# A minibinder for Mahella MazG

The target is the MazG nucleotide pyrophosphohydrolase from Mahella.

Target sequence: MHLNWNAMRDEVNDLLDTKGFKESLNNKWQLAALLHTEVVELQLADNTDEEELELADLFIRALNLVIANDMDLSQCDFSDTSWMTLLKQNRDFRAVDCLNYAIVQYTEAIKKHKGLTEENHSIIMILQALIQYADILGLDINHIFRRKMDINWGRPYRYGTGMEEPAYS

Starting binder: DDDDDEIDEFIEKVTDFLAKVFAKSSSDDDDDDDDDDYDEIYDELKKFKVEMVKLFRKNSDSMSDEKLLEFMILMIALDLIRR

Predicted starting complex, target first:
Amino acid sequence: MHLNWNAMRDEVNDLLDTKGFKESLNNKWQLAALLHTEVVELQLADNTDEEELELADLFIRALNLVIANDMDLSQCDFSDTSWMTLLKQNRDFRAVDCLNYAIVQYTEAIKKHKGLTEENHSIIMILQALIQYADILGLDINHIFRRKMDINWGRPYRYGTGMEEPAYS
Amino acid sequence: DDDDDEIDEFIEKVTDFLAKVFAKSSSDDDDDDDDDDYDEIYDELKKFKVEMVKLFRKNSDSMSDEKLLEFMILMIALDLIRR
Repeated sequence: MHLNWNAMRDEVNDLLDTKGFKESLNNKWQLAALLHTEVVELQLADNTDEEELELADLFIRALNLVIANDMDLSQCDFSDTSWMTLLKQNRDFRAVDCLNYAIVQYTEAIKKHKGLTEENHSIIMILQALIQYADILGLDINHIFRRKMDINWGRPYRYGTGMEEPAYS
Repeated sequence: DDDDDEIDEFIEKVTDFLAKVFAKSSSDDDDDDDDDDYDEIYDELKKFKVEMVKLFRKNSDSMSDEKLLEFMILMIALDLIRR
């Protein structure tokens, strides 16, 4: 699976700007809570099609954290996944457990003011957990990302939440 | 303030639900084969998850950091309830 991380990041950034969500990047607590909310929506999915779209949305939300921290993902090391191996040893393991664990690490870094190094490490863990989840489901991340971004590009400003789109000159 | 009351009432309801679920699992009379009891728990769990998402999306812009943290904790706790 070949992922052009920075291209995906840049497209999500363009989406946020166009749809009026750029200011949401200023509140990292809300970004973390939104990730947990999307995990709940993933668990509520009633069929494979919904599950694919919710997983893609989670991936897009994780890219919001990448954008907020101005990360260059081409310079990041994704090779150490040993933290997931320990979780997988639990008898009751589910793929969502890695994802929840990683998001909690991000929230902890924000809460305790651990700094960008620890924040960025936890963001890489979130992406690793999402890749693992997609692999368990046999999904192509490039394909589901494209599907969800096409849906999101088709939505109105602020996804129709009642806020008016800025006037264009 | 009415939005804070709605959030606090919901947190209380979820907390009471979690307490009941954990109290049942620590019972001396363990009925592991009683699927009807678990079906009711999982139906209620699904309802709480749906309501939590709705309430978060309605109020997230106005929620304090403390309330956001409480919601995140409850989301994780609800995810720990499994068949």

All structures and binding effects here are computational predictions, not experimental measurements.

## Variant 1

Is there any binding benefit from K49M/D65N?

Result: No predicted benefit and no harm, so the starting design remains the incumbent, the best so far. On binder helix 2, Met49 covers the target's Val40 and Leu44 as lysine did. On helix 3, Asn65 rests against the target's Trp29 like the aspartate before it. Neither charge appears essential.

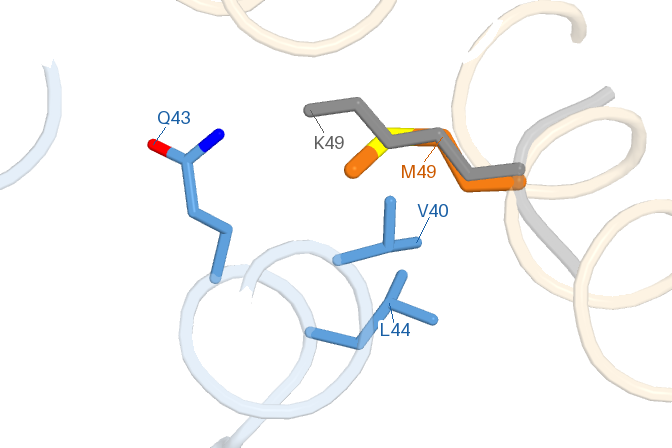
K49M beside target Val40, Gln43 and Leu44, with the old side chain gray, the new one orange and target residues blue. Here and below, any dashes link polar atoms that lie close in one sampled model; the text follows the consensus of the predictions, so the two can differ.

## Variant 2

Does V50D/D61P/M72F bind more tightly than the incumbent?

Result: No, it is predicted to bind far less tightly, and no reliable complex emerges. Aspartate brings charge to where Val50 met the target's Leu44, proline may distort helix 2, and a rigid ring replaces Met72 beside target Trp29, Ala32, Ala33, His36 and Thr107. Any of these could be responsible.

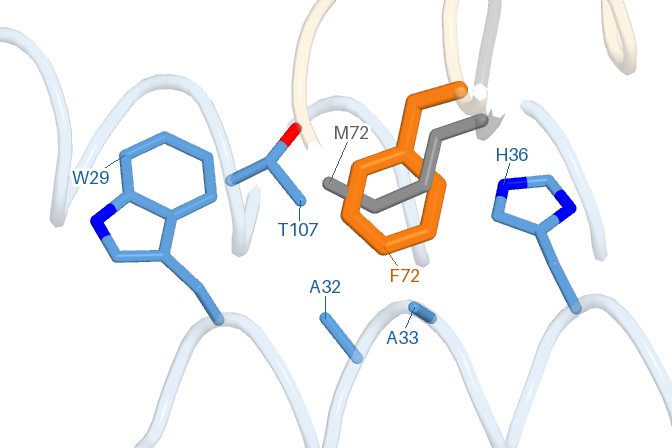
M72F with target Trp29, Ala32, Ala33, His36 and Thr107.

## Variant 3

How does V50T/F56Y affect affinity?

Result: Predicted affinity falls sharply, and the binder's placement becomes uncertain. Both replacements add a hydroxyl to helix 2, where Val50 touched the target's Leu44 and Phe56 lay against its Ala33, Leu34 and Thr37. Burying polar groups on these largely nonpolar patches may be costly.

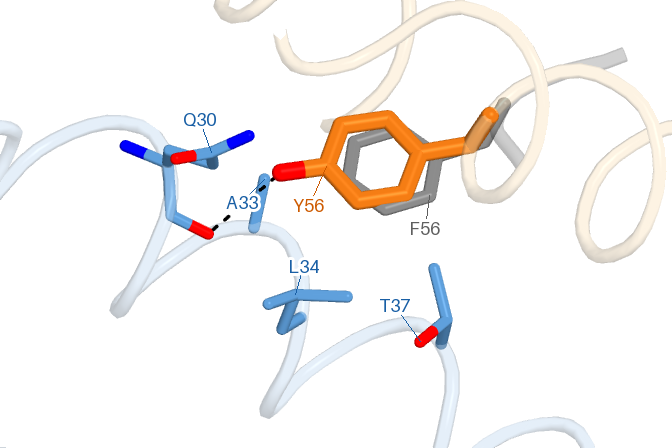
F56Y with target Gln30, Ala33, Leu34 and Thr37.

## Variant 4

What's the binding verdict on D61T/L68Y?

Result: Unfavorable, with much weaker predicted binding and no dependable pose. Binder Asp61 only grazed the target's Gln30, while Leu68 on helix 3 nestled against its Trp29 and Gln30. Tyrosine may be too bulky there, though the threonine could also contribute.

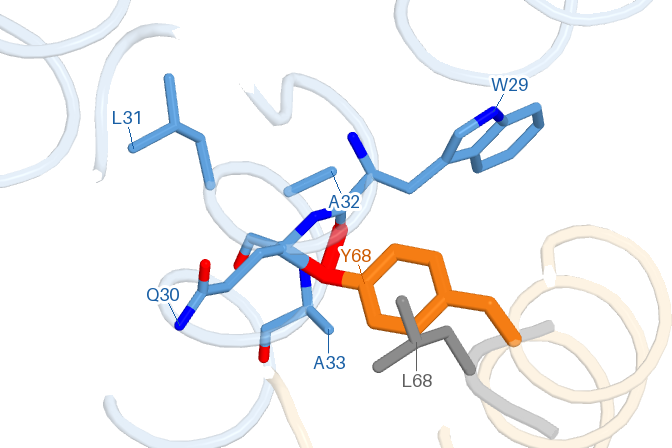
L68Y with target Trp29, Gln30, Leu31, Ala32 and Ala33.

## Variant 5

Does F56N/M75R bring any binding benefit?

Result: None. It is a major predicted liability, without a convincing docked structure. Asparagine gives up the binder's aromatic cover over target Ala33 and Leu34. Arginine puts a charge on helix 3 where Met75 met target His36, Thr37 and Val40. Both plausibly erode the hydrophobic center of the interface.

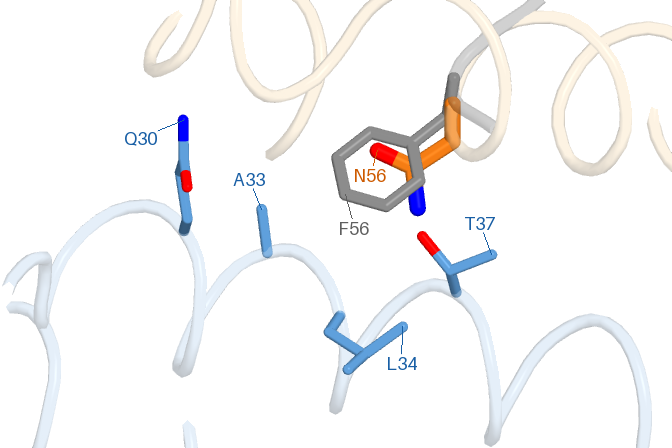
F56N laid onto the earlier design's pose, with target Gln30, Ala33, Leu34 and Thr37.

## Variant 6

Does V53A/F56Q/L68E hold the target more tightly than the incumbent?

Result: No, far less tightly in the prediction, which cannot settle on a pose. Alanine shortens Val53, which lay against target Thr37, Val40 and Glu41, while binder positions 56 and 68 turn polar. Lost nonpolar contact across both helices is a likely cause.

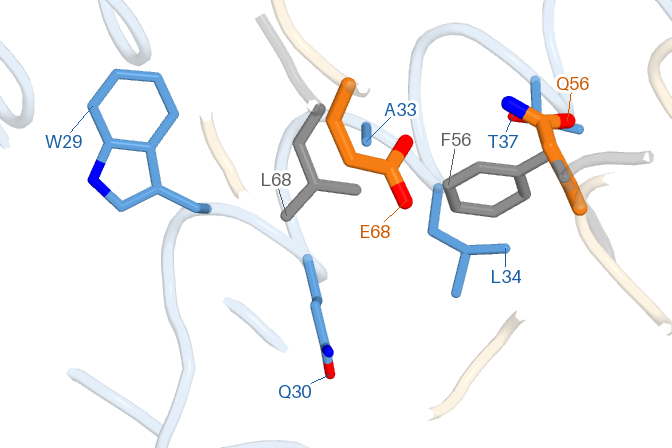
F56Q/L68E laid onto the earlier design's pose, with target Trp29, Gln30, Ala33, Leu34 and Thr37.

## Variant 7

What effect does I76F/D79V/R82I have on affinity?

Result: Computed affinity drops steeply, leaving no trustworthy complex. Phenylalanine enlarges Ile76, which touched target His36 and Val104. Valine cannot reproduce Asp79's hydrogen bonds to target Gln43 and Asn100. In the loop after helix 3, isoleucine cannot replace Arg82's salt bridge to target Asp97. Crowding and lost polar partners may both matter.

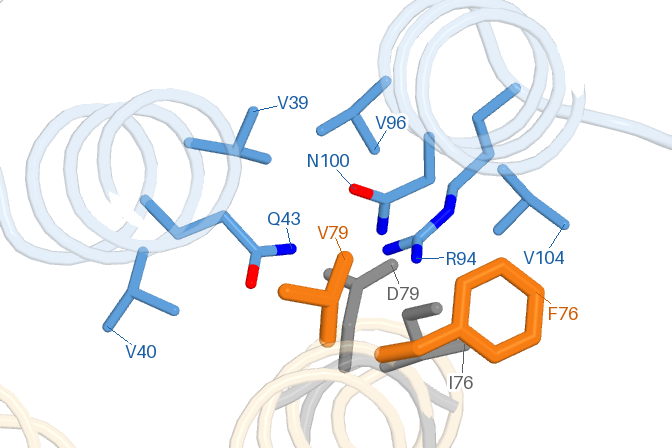
D79V and I76F with target Val39, Val40, Gln43, Arg94, Val96, Asn100 and Val104.

## Variant 8

What's the verdict on L68Y/I76H?

Result: Unfavorable, with far weaker modelled binding and an unresolved pose. Helix 3 trades aliphatic side chains for polar rings against target Trp29 and His36. Both variants containing Tyr68 fare badly, which casts suspicion on it, although neither tests it alone.

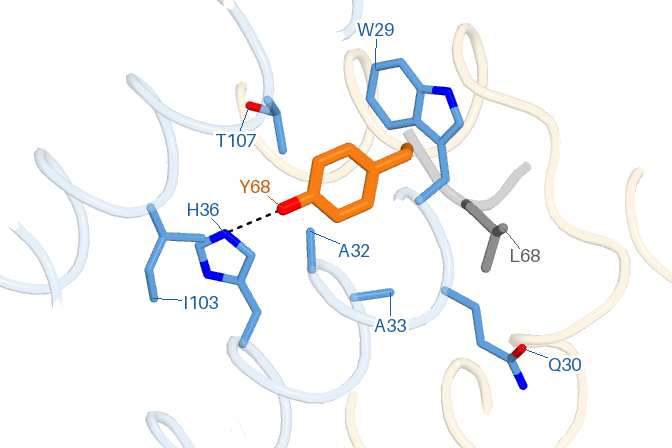
L68Y with target Trp29, Gln30, Ala32, Ala33, His36, Ile103 and Thr107.

## Variant 9

Is there any binding benefit from I76V/D79S/R83Q?

Result: Yes, a large predicted benefit, and this becomes the incumbent. Binder Val76 keeps its contact with target His36 but leaves Val104. Ser79 hydrogen-bonds to target Gln43 through its side chain, and to Gln43 and Arg94 through its backbone. Binder Arg82 gains a salt bridge to target Asp92, while position 83 makes no lasting contact before or after.

The old Asp79 sat near the target's Asp97, so relief of charge repulsion is a plausible explanation, though the replacements are not tested separately.

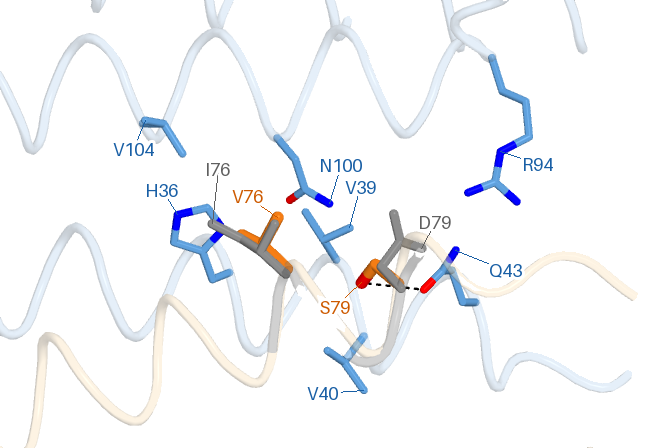
D79S and I76V with target His36, Val39, Val40, Gln43, Arg94, Asn100 and Val104.

## Variant 10

Does L69E/S79Y/R82I bind more tightly than the new incumbent?

Result: No, predicted binding is much looser, with no credible pose. Glutamate introduces charge where Leu69 touched target Trp29, and tyrosine fills far more space than Ser79 beside target Gln43. Isoleucine removes the positive charge that paired with target Asp92 and Asp97. Each could hurt.

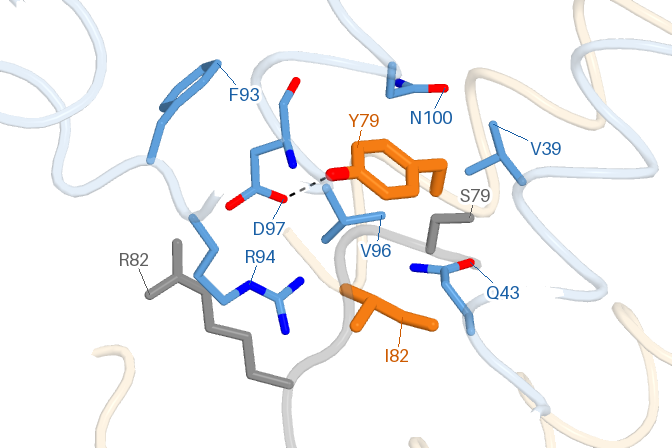
S79Y and R82I with target Val39, Gln43, Phe93, Arg94, Val96, Asp97 and Asn100.

## Variant 11

How does R57Y/D61N/M75F affect affinity?

Result: There is no discernible effect on predicted affinity, and the incumbent stays. On helix 2, Tyr57 exchanges arginine's salt bridges to target Glu38 and Glu41 for hydrogen bonds, and adds contact with Leu34 and Thr37. Binder Asn61 hydrogen-bonds to target Gln30, and Phe75 covers the same patch as methionine. Gains and losses may balance.

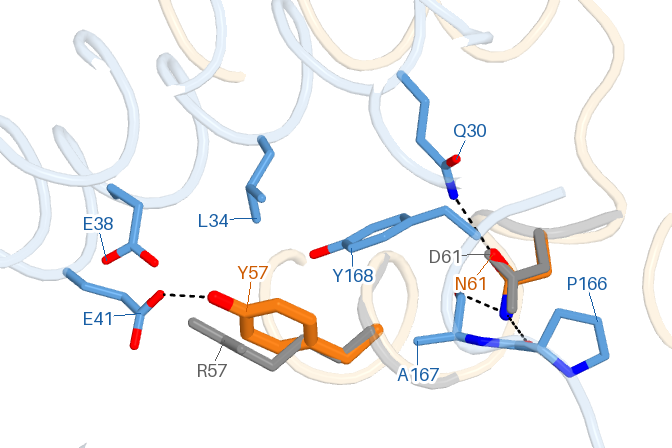
R57Y and D61N with target Gln30, Leu34, Glu38, Glu41, Pro166, Ala167 and Tyr168.

## Variant 12

What's the binding verdict on N59Y/M72S?

Result: Favorable, with stronger predicted binding, so both replacements join the incumbent. Position 59 on helix 2 has no persistent target contact as either residue. Ser72 touches only target His36, giving up methionine's reach to Trp29, Ala32 and Ala33. Meanwhile, the side chains of binder Ser60 and Asp61 gain hydrogen bonds to target Gln30.

A smaller residue at 72 may let the helices settle better. However, those Gln30 bonds also appear in variant 1 without benefit, so the contacts do not fully explain the gain.

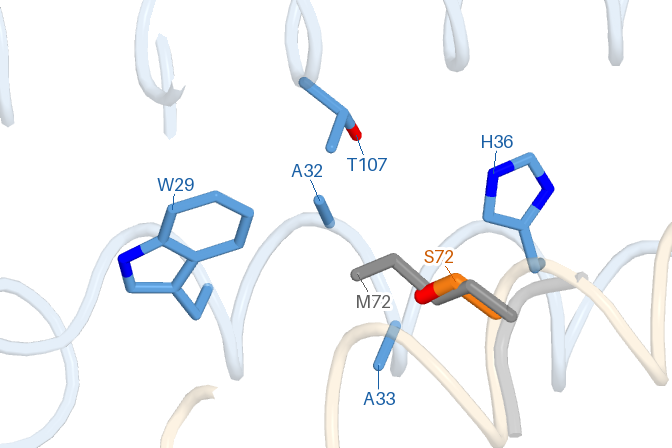
M72S with target Trp29, Ala32, Ala33, His36 and Thr107.

## Variant 13

Does F56Y/D65S/R82A offer any binding benefit?

Result: None. The predicted penalty is large. Tyr56 keeps phenylalanine's contacts and adds hydrogen bonds to the backbone of target Gln30 and Leu34. Ser65 loses aspartate's hydrogen bond to target Trp29, and Ala82 abandons the salt bridges to target Asp92 and Asp97, scarcely brushing Arg94. Losing the arginine may outweigh the new bonds, but tyrosine at 56 also features in variant 3's decline.

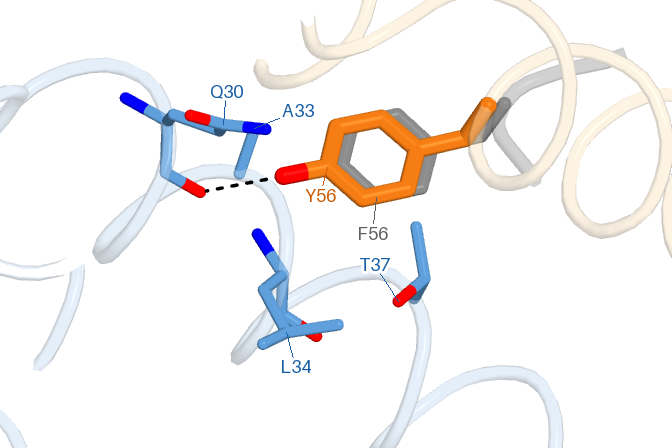
F56Y with target Gln30, Ala33, Leu34 and Thr37.

## Variant 14

Does V50M/S79R bind more tightly than the incumbent?

Result: No, it is expected to bind far less tightly. Met50 still meets target Leu44. Arg79 stretches along target His36, Val39, Val40 and Gln43 and hydrogen-bonds to His36 and Asn100, but loses serine's side-chain bond to Gln43 and backbone bond to Arg94. The added contacts do not explain the decline, though burying a long, charged side chain could be costly.

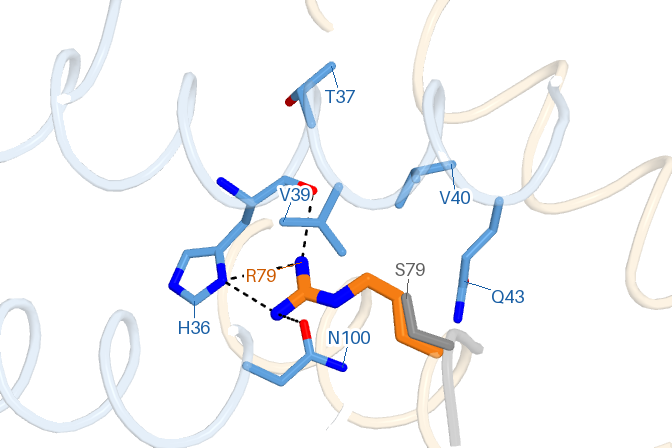
S79R with target His36, Thr37, Val39, Val40, Gln43 and Asn100.

## Variant 15

What does S62G/D65N do to affinity?

Result: Computed affinity is essentially unchanged, and the incumbent stays. Position 62 on helix 2 has no steady hold on the target with either residue. Asn65 still leans on target Trp29 but loses aspartate's hydrogen bond, suggesting that bond contributes little.

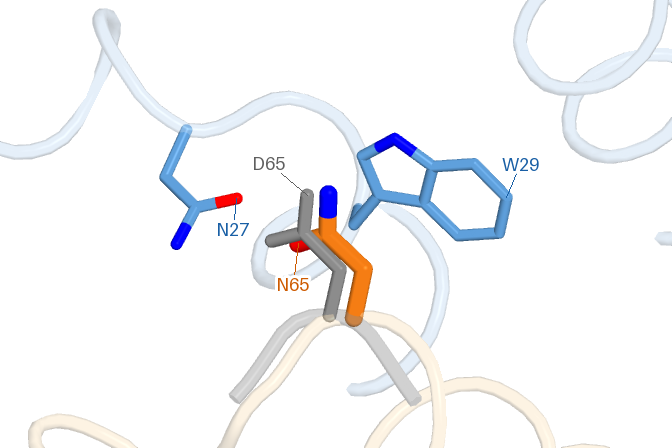
D65N with target Asn27 and Trp29.

## What does this target want from a binder?

The best design is variant 12, which carries N59Y/M72S/I76V/D79S/R83Q. It is predicted to bind far better than the starting design, with a confidently modelled interface.

Final binder: DDDDDEIDEFIEKVTDFLAKVFAKSSSDDDDDDDDDDYDEIYDELKKFKVEMVKLFRKYSDSMSDEKLLEFSILMVALSLIRQ

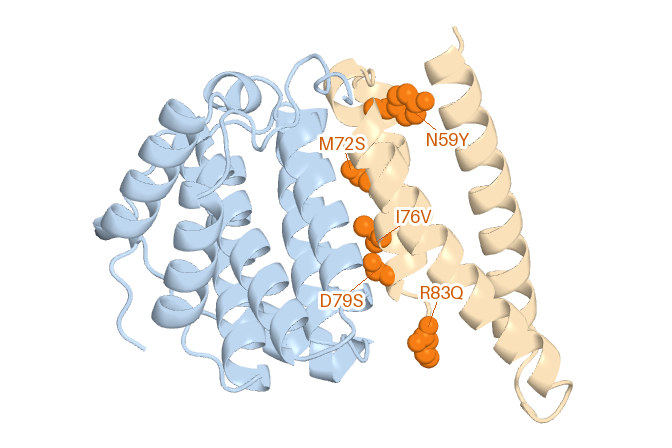
The final complex, with the target pale blue, the binder pale orange and side chains that differ from the start as orange spheres.

Because replacements always come in groups, preferences at single positions are inferences. The predictions favor a nonpolar face along the target helix running from Trp29 to Leu44. Binder Val50, Val53 and Phe56 supply it from helix 2, and Leu68, Leu69 and Met75 from helix 3, with phenylalanine also tolerated at 75.

They also favor small side chains along the rest of helix 3: Ser72 and Val76 against target His36, and neutral Ser79 bonding to target Gln43. Beyond the helix, binder Arg82 pairs with target Asp92 and Asp97, and every variant that replaces it fares much worse. Binder position 57 can meet target Glu38 and Glu41 with either arginine or tyrosine, and positions 49, 61 and 65 allow some variation.

The predictions argue against polar or charged groups on the nonpolar face, replacement of Phe56 even by tyrosine, and bulkier side chains at binder positions 68, 72, 76 and 79. Here, a side chain's fit appears to matter more than how much of the target it touches.